A proline on one of the target's loops presents its nonpolar ring at the binding site, between glycine-containing turns and a tyrosine on a nearby strand. The target is a DUF2283 domain-containing protein from a Dehalococcoidia bacterium, and the binder is an 86-residue helical minibinder.

Target sequence: MQDQRAEYDEARDRLYVQLLDESVDNTVALDDRRSVDYTADGRIVGVQFAKPFAGGINLSGIPLARVVGALILQSGHKFRMVE

Starting binder sequence: SEVPKIIFALFKALKKGVDPKIIVEAYIKLIKDKPEKQQKNYAILFAQLVLSGDVDKKTFKKALDSQKKKYPKQEFIFKTIEEELN

The predicted pose of the binder on its target:
Amino acid sequence: MQDQRAEYDEARDRLYVQLLDESVDNTVALDDRRSVDYTADGRIVGVQFAKPFAGGINLSGIPLARVVGALILQSGHKFRMVE
Amino acid sequence: SEVPKIIFALFKALKKGVDPKIIVEAYIKLIKDKPEKQQKNYAILFAQLVLSGDVDKKTFKKALDSQKKKYPKQEFIFKTIEEELN
Repeated sequence: MQDQRAEYDEARDRLYVQLLDESVDNTVALDDRRSVDYTADGRIVGVQFAKPFAGGINLSGIPLARVVGALILQSGHKFRMVE
Repeated sequence: SEVPKIIFALFKALKKGVDPKIIVEAYIKLIKDKPEKQQKNYAILFAQLVLSGDVDKKTFKKALDSQKKKYPKQEFIFKTIEEELN
């Protein structure tokens, strides 16, 4: 079982969507609000969203976007979805 | 490893309208010498990026088929991408 979950840090307005419980080897910044963490062998560990409450969540260009979006919805936190 | 960063850059170029045959060729050359497990993970990543954006899947698949003919020794990579797109 993968420990897949979305964790929201309300104090910092920061959301992390974890897909794997593995060490992060490298991080790819998609833009100033979104980054993707990877293992050494190329698997996605998780996705970080900066200021999702203030600025919304953009899933465009995120690998496994359907899984990421579903985990955010399941978290119970309501965010504006943007493009 | 810098490979994921390069894959994201190739996808960004694909979204901007660079010829998908050129993108697929660059991608194959990037990963053809990687161990099979890494080839699988990078193929899944590339396919998931295609599925995540406003990329015409039919046009991309046509470019994929064209490059398959040029790189017959890389069947594992192409098959993995194709399976993930379906």

Every structure and effect described here comes from computation, and none has been measured.

The binder's first helix lies against the target's strand residues V28, L30 and Y38. Its third helix runs from the target's D41 loop to the loop carrying that proline, P63. Each mutant is made from the running best, initially the starting design, and compared with it.

## Position 37

Would K37Y be predicted to help or hurt the interaction? Hurt, and badly. The binder's K37 forms a salt bridge with the target's D41, and the mutant has no reliable placement on the target. Tyrosine carries no positive charge, so losing that pairing is the likely cause.

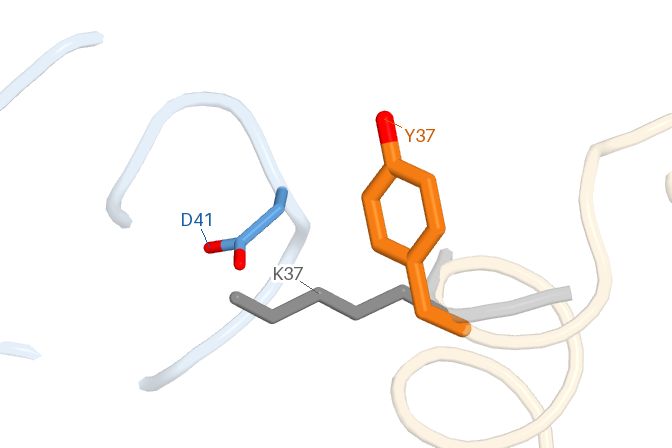
K37Y beside the target's D41, with the old side chain gray, the new one orange and target residues blue. The close-ups each come from a single predicted structure, whose polar contacts are dashed; the text counts only contacts that most of the models share.

## Positions 1 and 8

Is S1N/F8M likely to hurt predicted binding? No, it stays about the same, and the mutant is set aside. The binder's S1 makes backbone hydrogen bonds with the target's D25 and N26; N1 keeps the N26 bond and reaches the backbone of target A40. The binder's F8 touches target V28, L30, V36, Y38 and P63, whereas M8 keeps only the first two.

Elsewhere, the binder's F11 meets target G61, its L45 meets target I44, and its K12 hydrogen-bonds to the backbone of target L30. These gains may offset the losses.

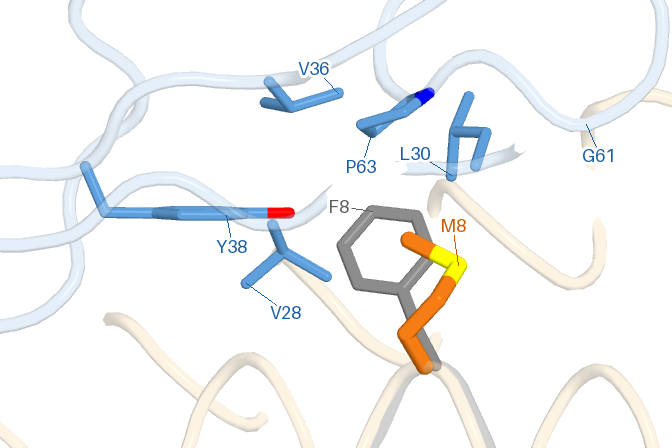
F8M with the target's V28, L30, V36, Y38, G61 and P63.

## Position 8

If you tried F8K, what would you anticipate for modelled binding? A steep decline. The phenyl ring's contacts give way to an uncertain binding mode. Lysine would put a charge among the target's largely nonpolar V28, L30 and P63, which probably explains the loss.

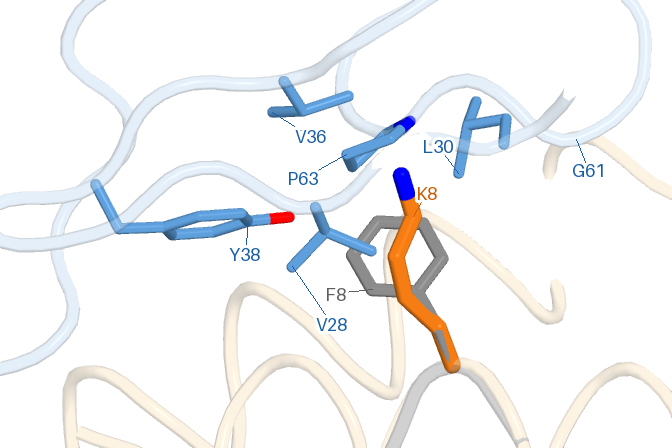
F8K laid onto the earlier pose, with target V28, L30, V36, Y38, G61 and P63.

## Position 1

Is S1K expected to gain or lose affinity? It is predicted to lose some. The backbone hydrogen bonds to the target's D25 and N26 disappear, and K1 finds no lasting partner despite the aspartate's negative charge. A short polar residue may seat the binder's terminus better.

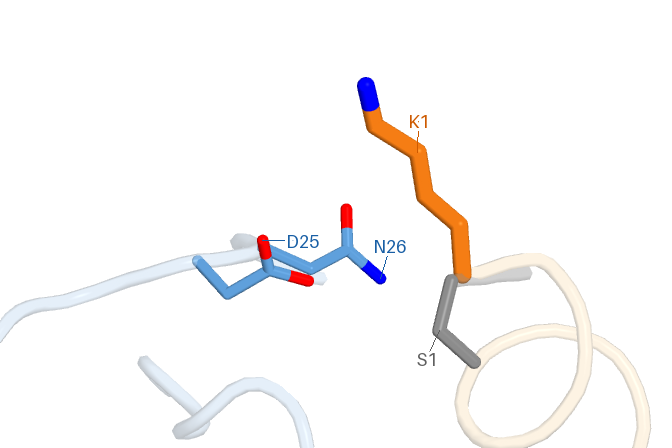
S1K near the target's D25 and N26.

## Position 2

Which direction does computed binding move with E2K? It stays about flat, and the replacement is not kept. The binder's E2 only grazes the target's N26, and K2 holds no contact. Reversing a charge seems to matter little at this fringe.

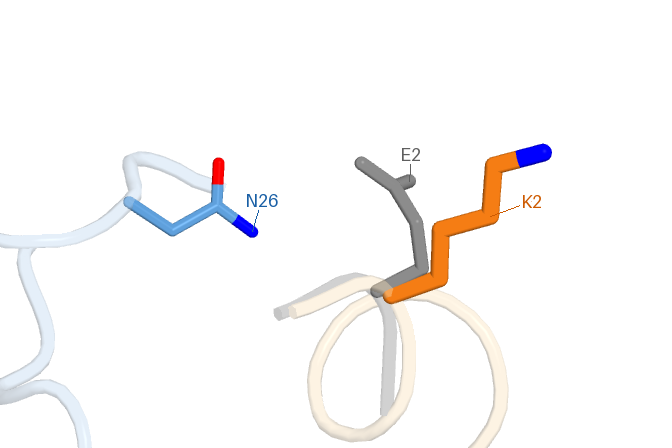
E2K near the target's N26.

## Positions 42 and 45

Would Y42F/L45E help or hurt the modelled interaction? Hurt, severely. The binder's Y42 rests on target G42 and its L45 on target Y38 and P63, but the mutant cannot be placed dependably. A carboxylate between those two rings is the likelier culprit, although the loss of the binder's tyrosine hydroxyl is not tested separately.

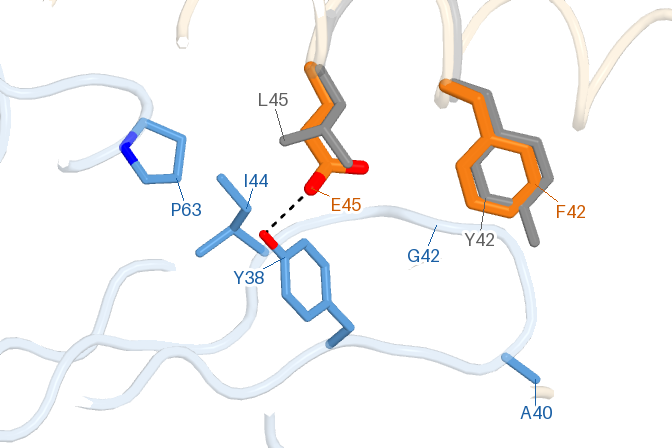
Y42F/L45E with the target's Y38, A40, G42, I44 and P63.

## Positions 8 and 52

Is F8I/S52K likely to hurt the predicted interaction? Yes, greatly, leaving the docking uncertain. Isoleucine stays nonpolar but branches near the backbone, and may fit the target's V28 and L30 poorly. Lysine may be too long where the binder's small S52 meets target G61. Either could be responsible.

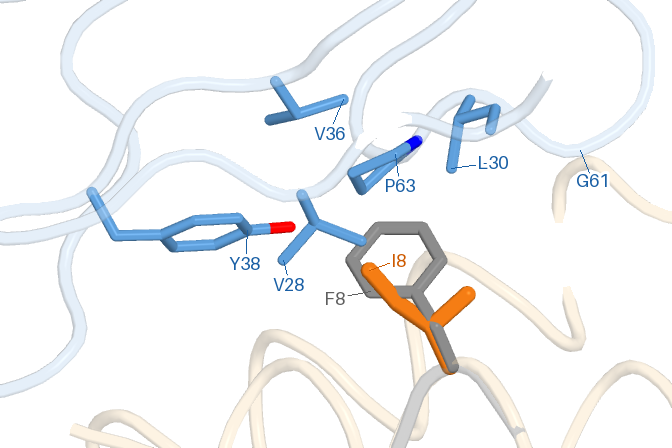
F8I laid onto the earlier pose, with target V28, L30, V36, Y38, G61 and P63.

## Positions 4 and 52

What would you anticipate from the prediction for P4F/S52Q? A large decline, with no trustworthy arrangement of the two proteins. The binder's P4 sits against target Y38, and its S52 against target G61. Both replacements enlarge a compact residue, so crowding is plausible at either end.

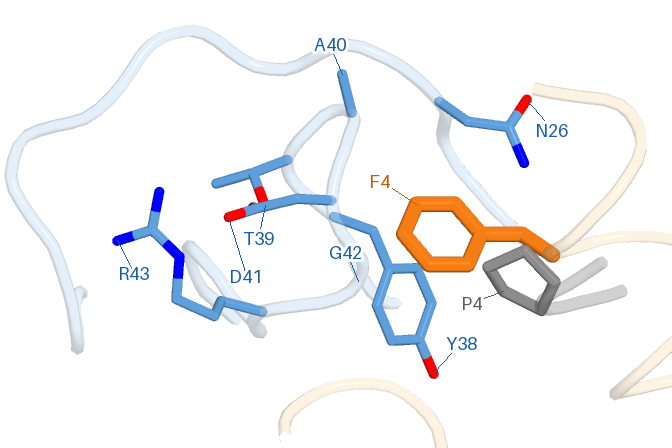
P4F with the target's N26, Y38, T39, A40, D41, G42 and R43.

## Position 41

Is N41S likely to gain or lose predicted affinity? It loses a great deal. The binder's N41 hydrogen-bonds to the backbone of target D41 and nestles against that residue, G42 and R43. The mutant has no settled position, perhaps because serine, though polar, is too short to make that bond.

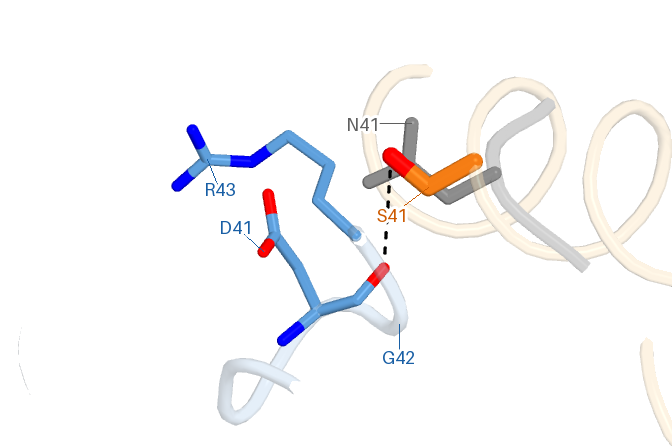
N41S beside the target's D41, G42 and R43.

## Positions 5 and 48

Which way does modelled binding move with K5L/Q48K? Sharply downward, and the complex becomes uncertain. The binder's K5 lies on target V28, while its Q48 touches target P63 and L64 and hydrogen-bonds to the L64 backbone. Lysine cannot accept a hydrogen bond as glutamine can, which may matter, but leucine could share the blame.

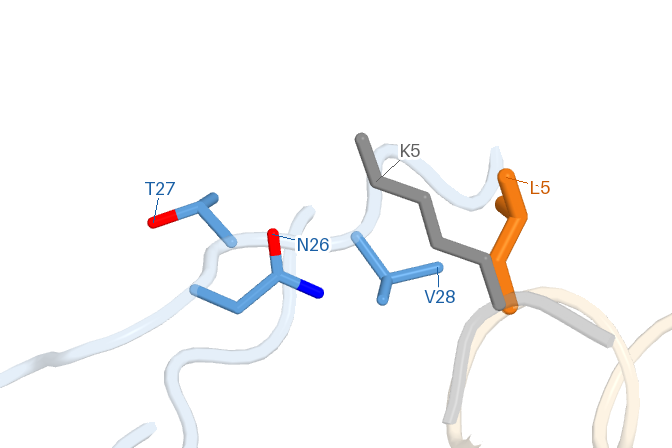
K5L with the target's N26, T27 and V28.

## Position 5

Would K5W be expected to help or hurt? Hurt, by a wide margin, with no reliable fit to the target. Tryptophan is more hydrophobic, but its rigid rings may not lie along the target's V28 as lysine's flexible chain does. The charge is lost too.

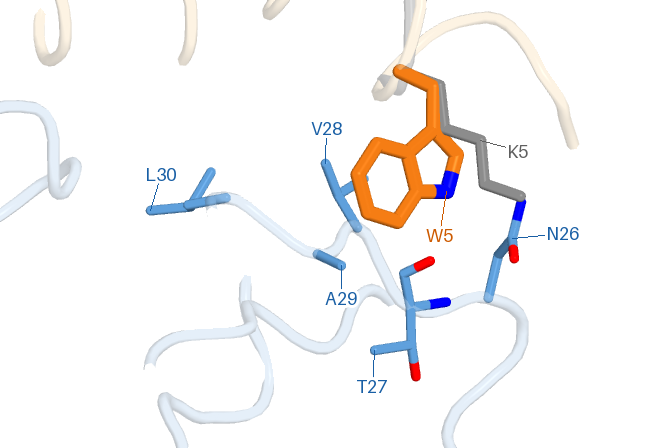
K5W laid onto the earlier pose, with target N26, T27, V28, A29 and L30.

## Positions 4 and 5

Is P4M/K5Y likely to hurt computed binding? Yes, heavily. The original contacts with the target's Y38 and V28 give way to an unresolved placement. Another aromatic at binder position 5 fits the idea that rings are awkward there, though removing proline may also disturb the start of the helix.

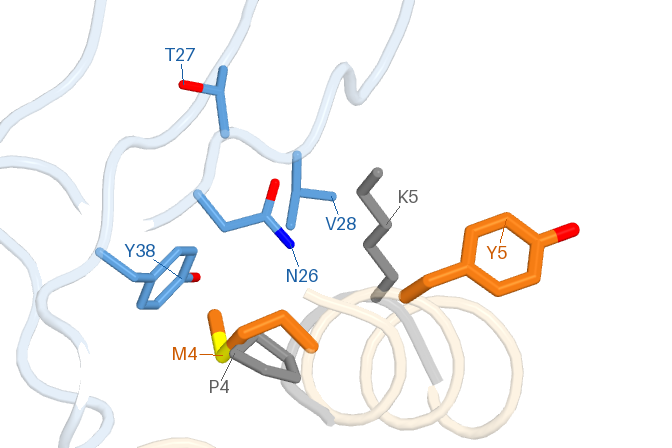
P4M/K5Y laid onto the earlier pose, with target N26, T27, V28 and Y38.

## Position 49

If you tried L49E, what predicted outcome would you anticipate? A large decline. The binder's L49 covers the target's P63, and the mutant docks in no dependable way. Proline's ring offers a carboxylate neither a countercharge nor a hydrogen bond, so burying glutamate there is probably costly.

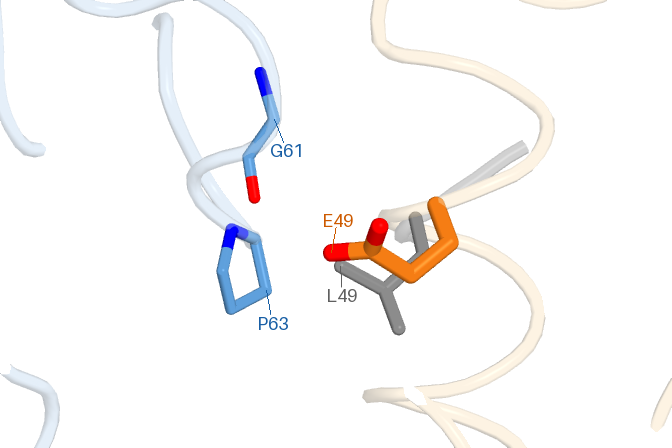
L49E laid onto the earlier pose, with target G61 and P63.

## Positions 8 and 15

Does F8G/K15H gain or lose affinity in the prediction? It loses substantially, and its placement is doubtful. Glycine removes the side chain covering the target's V28 and L30 and tends to loosen a helix. The binder's K15 only brushes target S60, making F8G the stronger suspect, though it is not isolated.

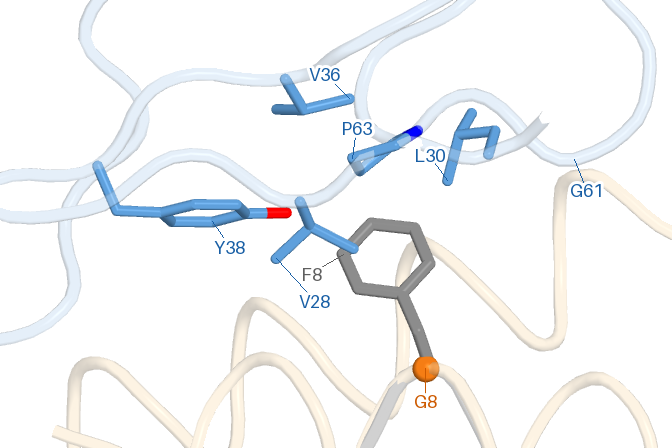
F8G laid onto the earlier pose, with target V28, L30, V36, Y38, G61 and P63.

## Position 41 again

Which direction does predicted binding move with N41M? Far downward, with no clear binding mode. Methionine has length but lacks the amide that bonds to the backbone of target D41. Together with N41S, this suggests that the position needs both reach and polarity.

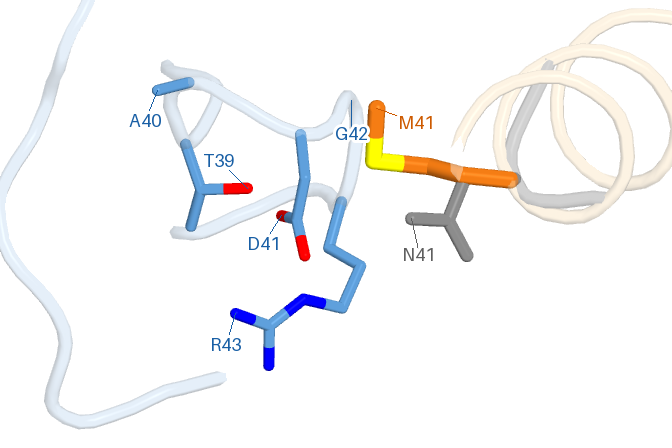
N41M laid onto the earlier pose, with target T39, A40, D41, G42 and R43.

## Position 11

Would F11W help or hurt modelled binding? Hurt, plainly. The binder's F11 only skims the target's G61, yet with tryptophan the docking becomes unreliable. So light a contact does not explain the loss, though the larger ring may crowd the loop.

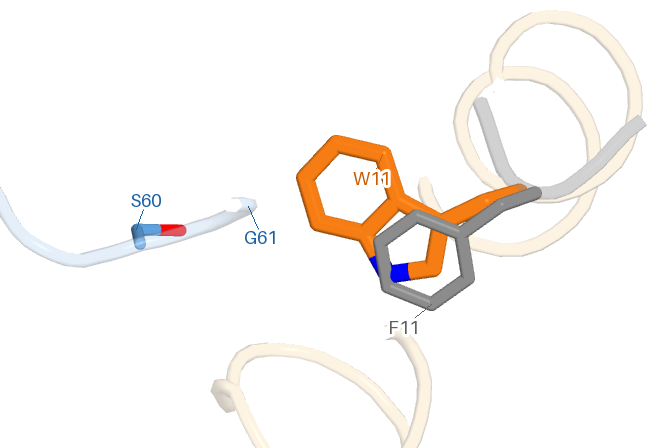
F11W near the target's S60 and G61.

## Position 42

Is Y42V likely to hurt the predicted interaction? Yes, clearly. The binder's Y42 lies on target G42, where valine makes no persistent contact. The binder's Q38 also leaves target D41, and its Q48 loses the bond to the backbone of target L64. The tyrosine may therefore help seat the whole third helix.

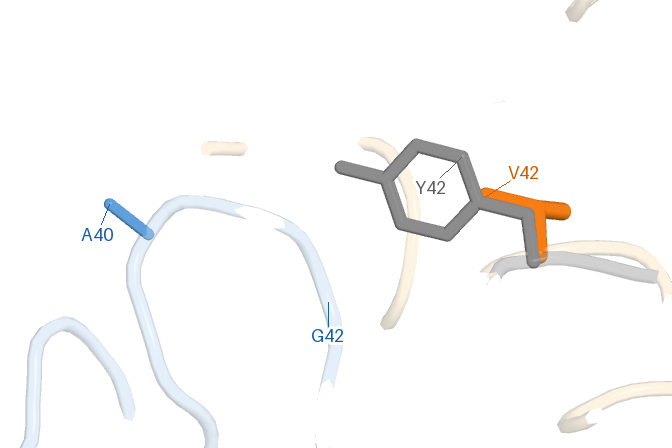
Y42V near the target's A40 and G42.

## Position 49 again

What would you anticipate for computed binding with L49F? A clear improvement, and this mutant becomes the running best. Like leucine, F49 touches the target's P63, and an aromatic face is a good partner for a proline ring. That pairing plausibly supplies the gain.

The interface also shifts: the binder's F11 settles on target G61 and its L45 reaches target I44, while its F8 gives up target V36, Y38 and P63.

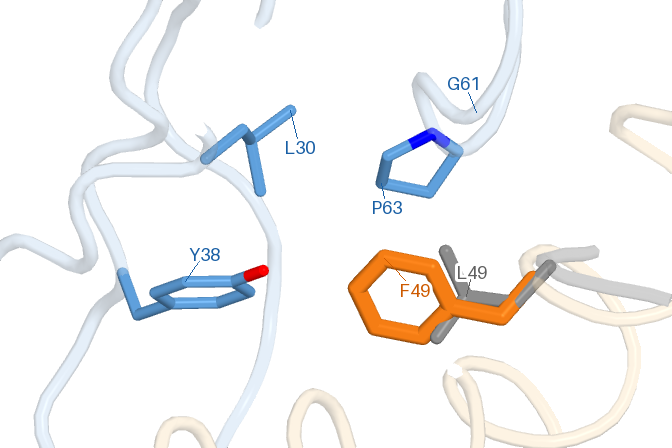
L49F with the target's L30, Y38, G61 and P63.

## Positions 8 and 38

With F49 in place, is F8L/Q38K expected to gain or lose affinity? It is predicted to gain a great deal, and becomes the running best. Where F8 touched target V28 and L30, L8 touches only L30, and the binder's K12 gains a hydrogen bond to the L30 backbone. The binder's K38 rests against target D41, as Q38 did.

Leucine may let the first helix settle better, and lysine brings more positive charge near the aspartate, although no new salt bridge appears. Neither replacement can be credited alone.

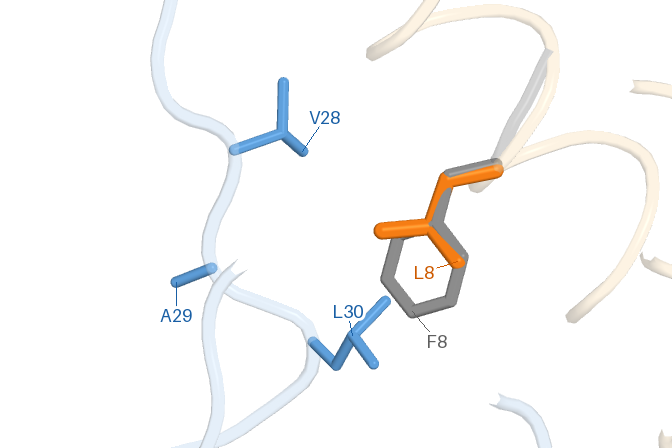
F8L with the target's V28, A29 and L30.

## What the target favors

The best design overall carries F8L/Q38K/L49F. Its modelled interface is confident, and its predicted binding is far better than that of the start.

Final binder sequence: SEVPKIILALFKALKKGVDPKIIVEAYIKLIKDKPEKKQKNYAILFAQFVLSGDVDKKTFKKALDSQKKKYPKQEFIFKTIEEELN

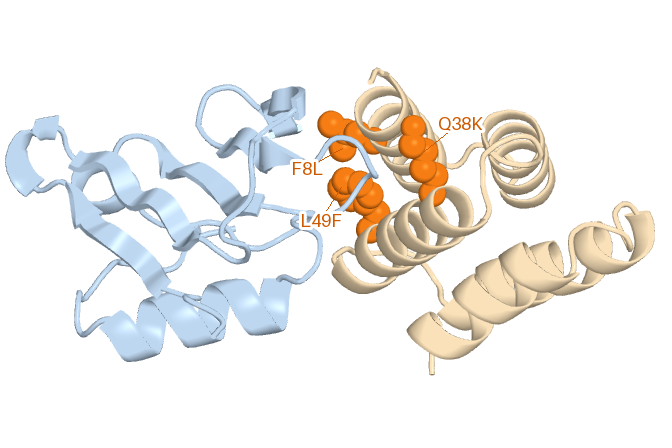
The final complex, with the target pale blue, the binder pale orange and side chains that differ from the start as orange spheres.

Around the target's P63 and Y38, the predictions favor nonpolar cover: phenylalanine at binder position 49 and, less certainly, leucine at 45. Against target L30 they favor a hydrophobic residue at binder position 8, with leucine serving in the best combination.

At the target's D41 loop, they favor a binder with lysine at 37 for the salt bridge, asparagine at 41 for the backbone hydrogen bond, and tyrosine at 42 over the glycine. Lysine at 38 accompanies the largest gain.

The predictions also support keeping the binder's S1, K5 and F11. Its P4, Q48 and S52 are sensible to retain, though each is changed only in a pair. Avoid charges at binder positions 8 and 49, tryptophan at 5 or 11, and replacements that remove the polar links to the target's D41.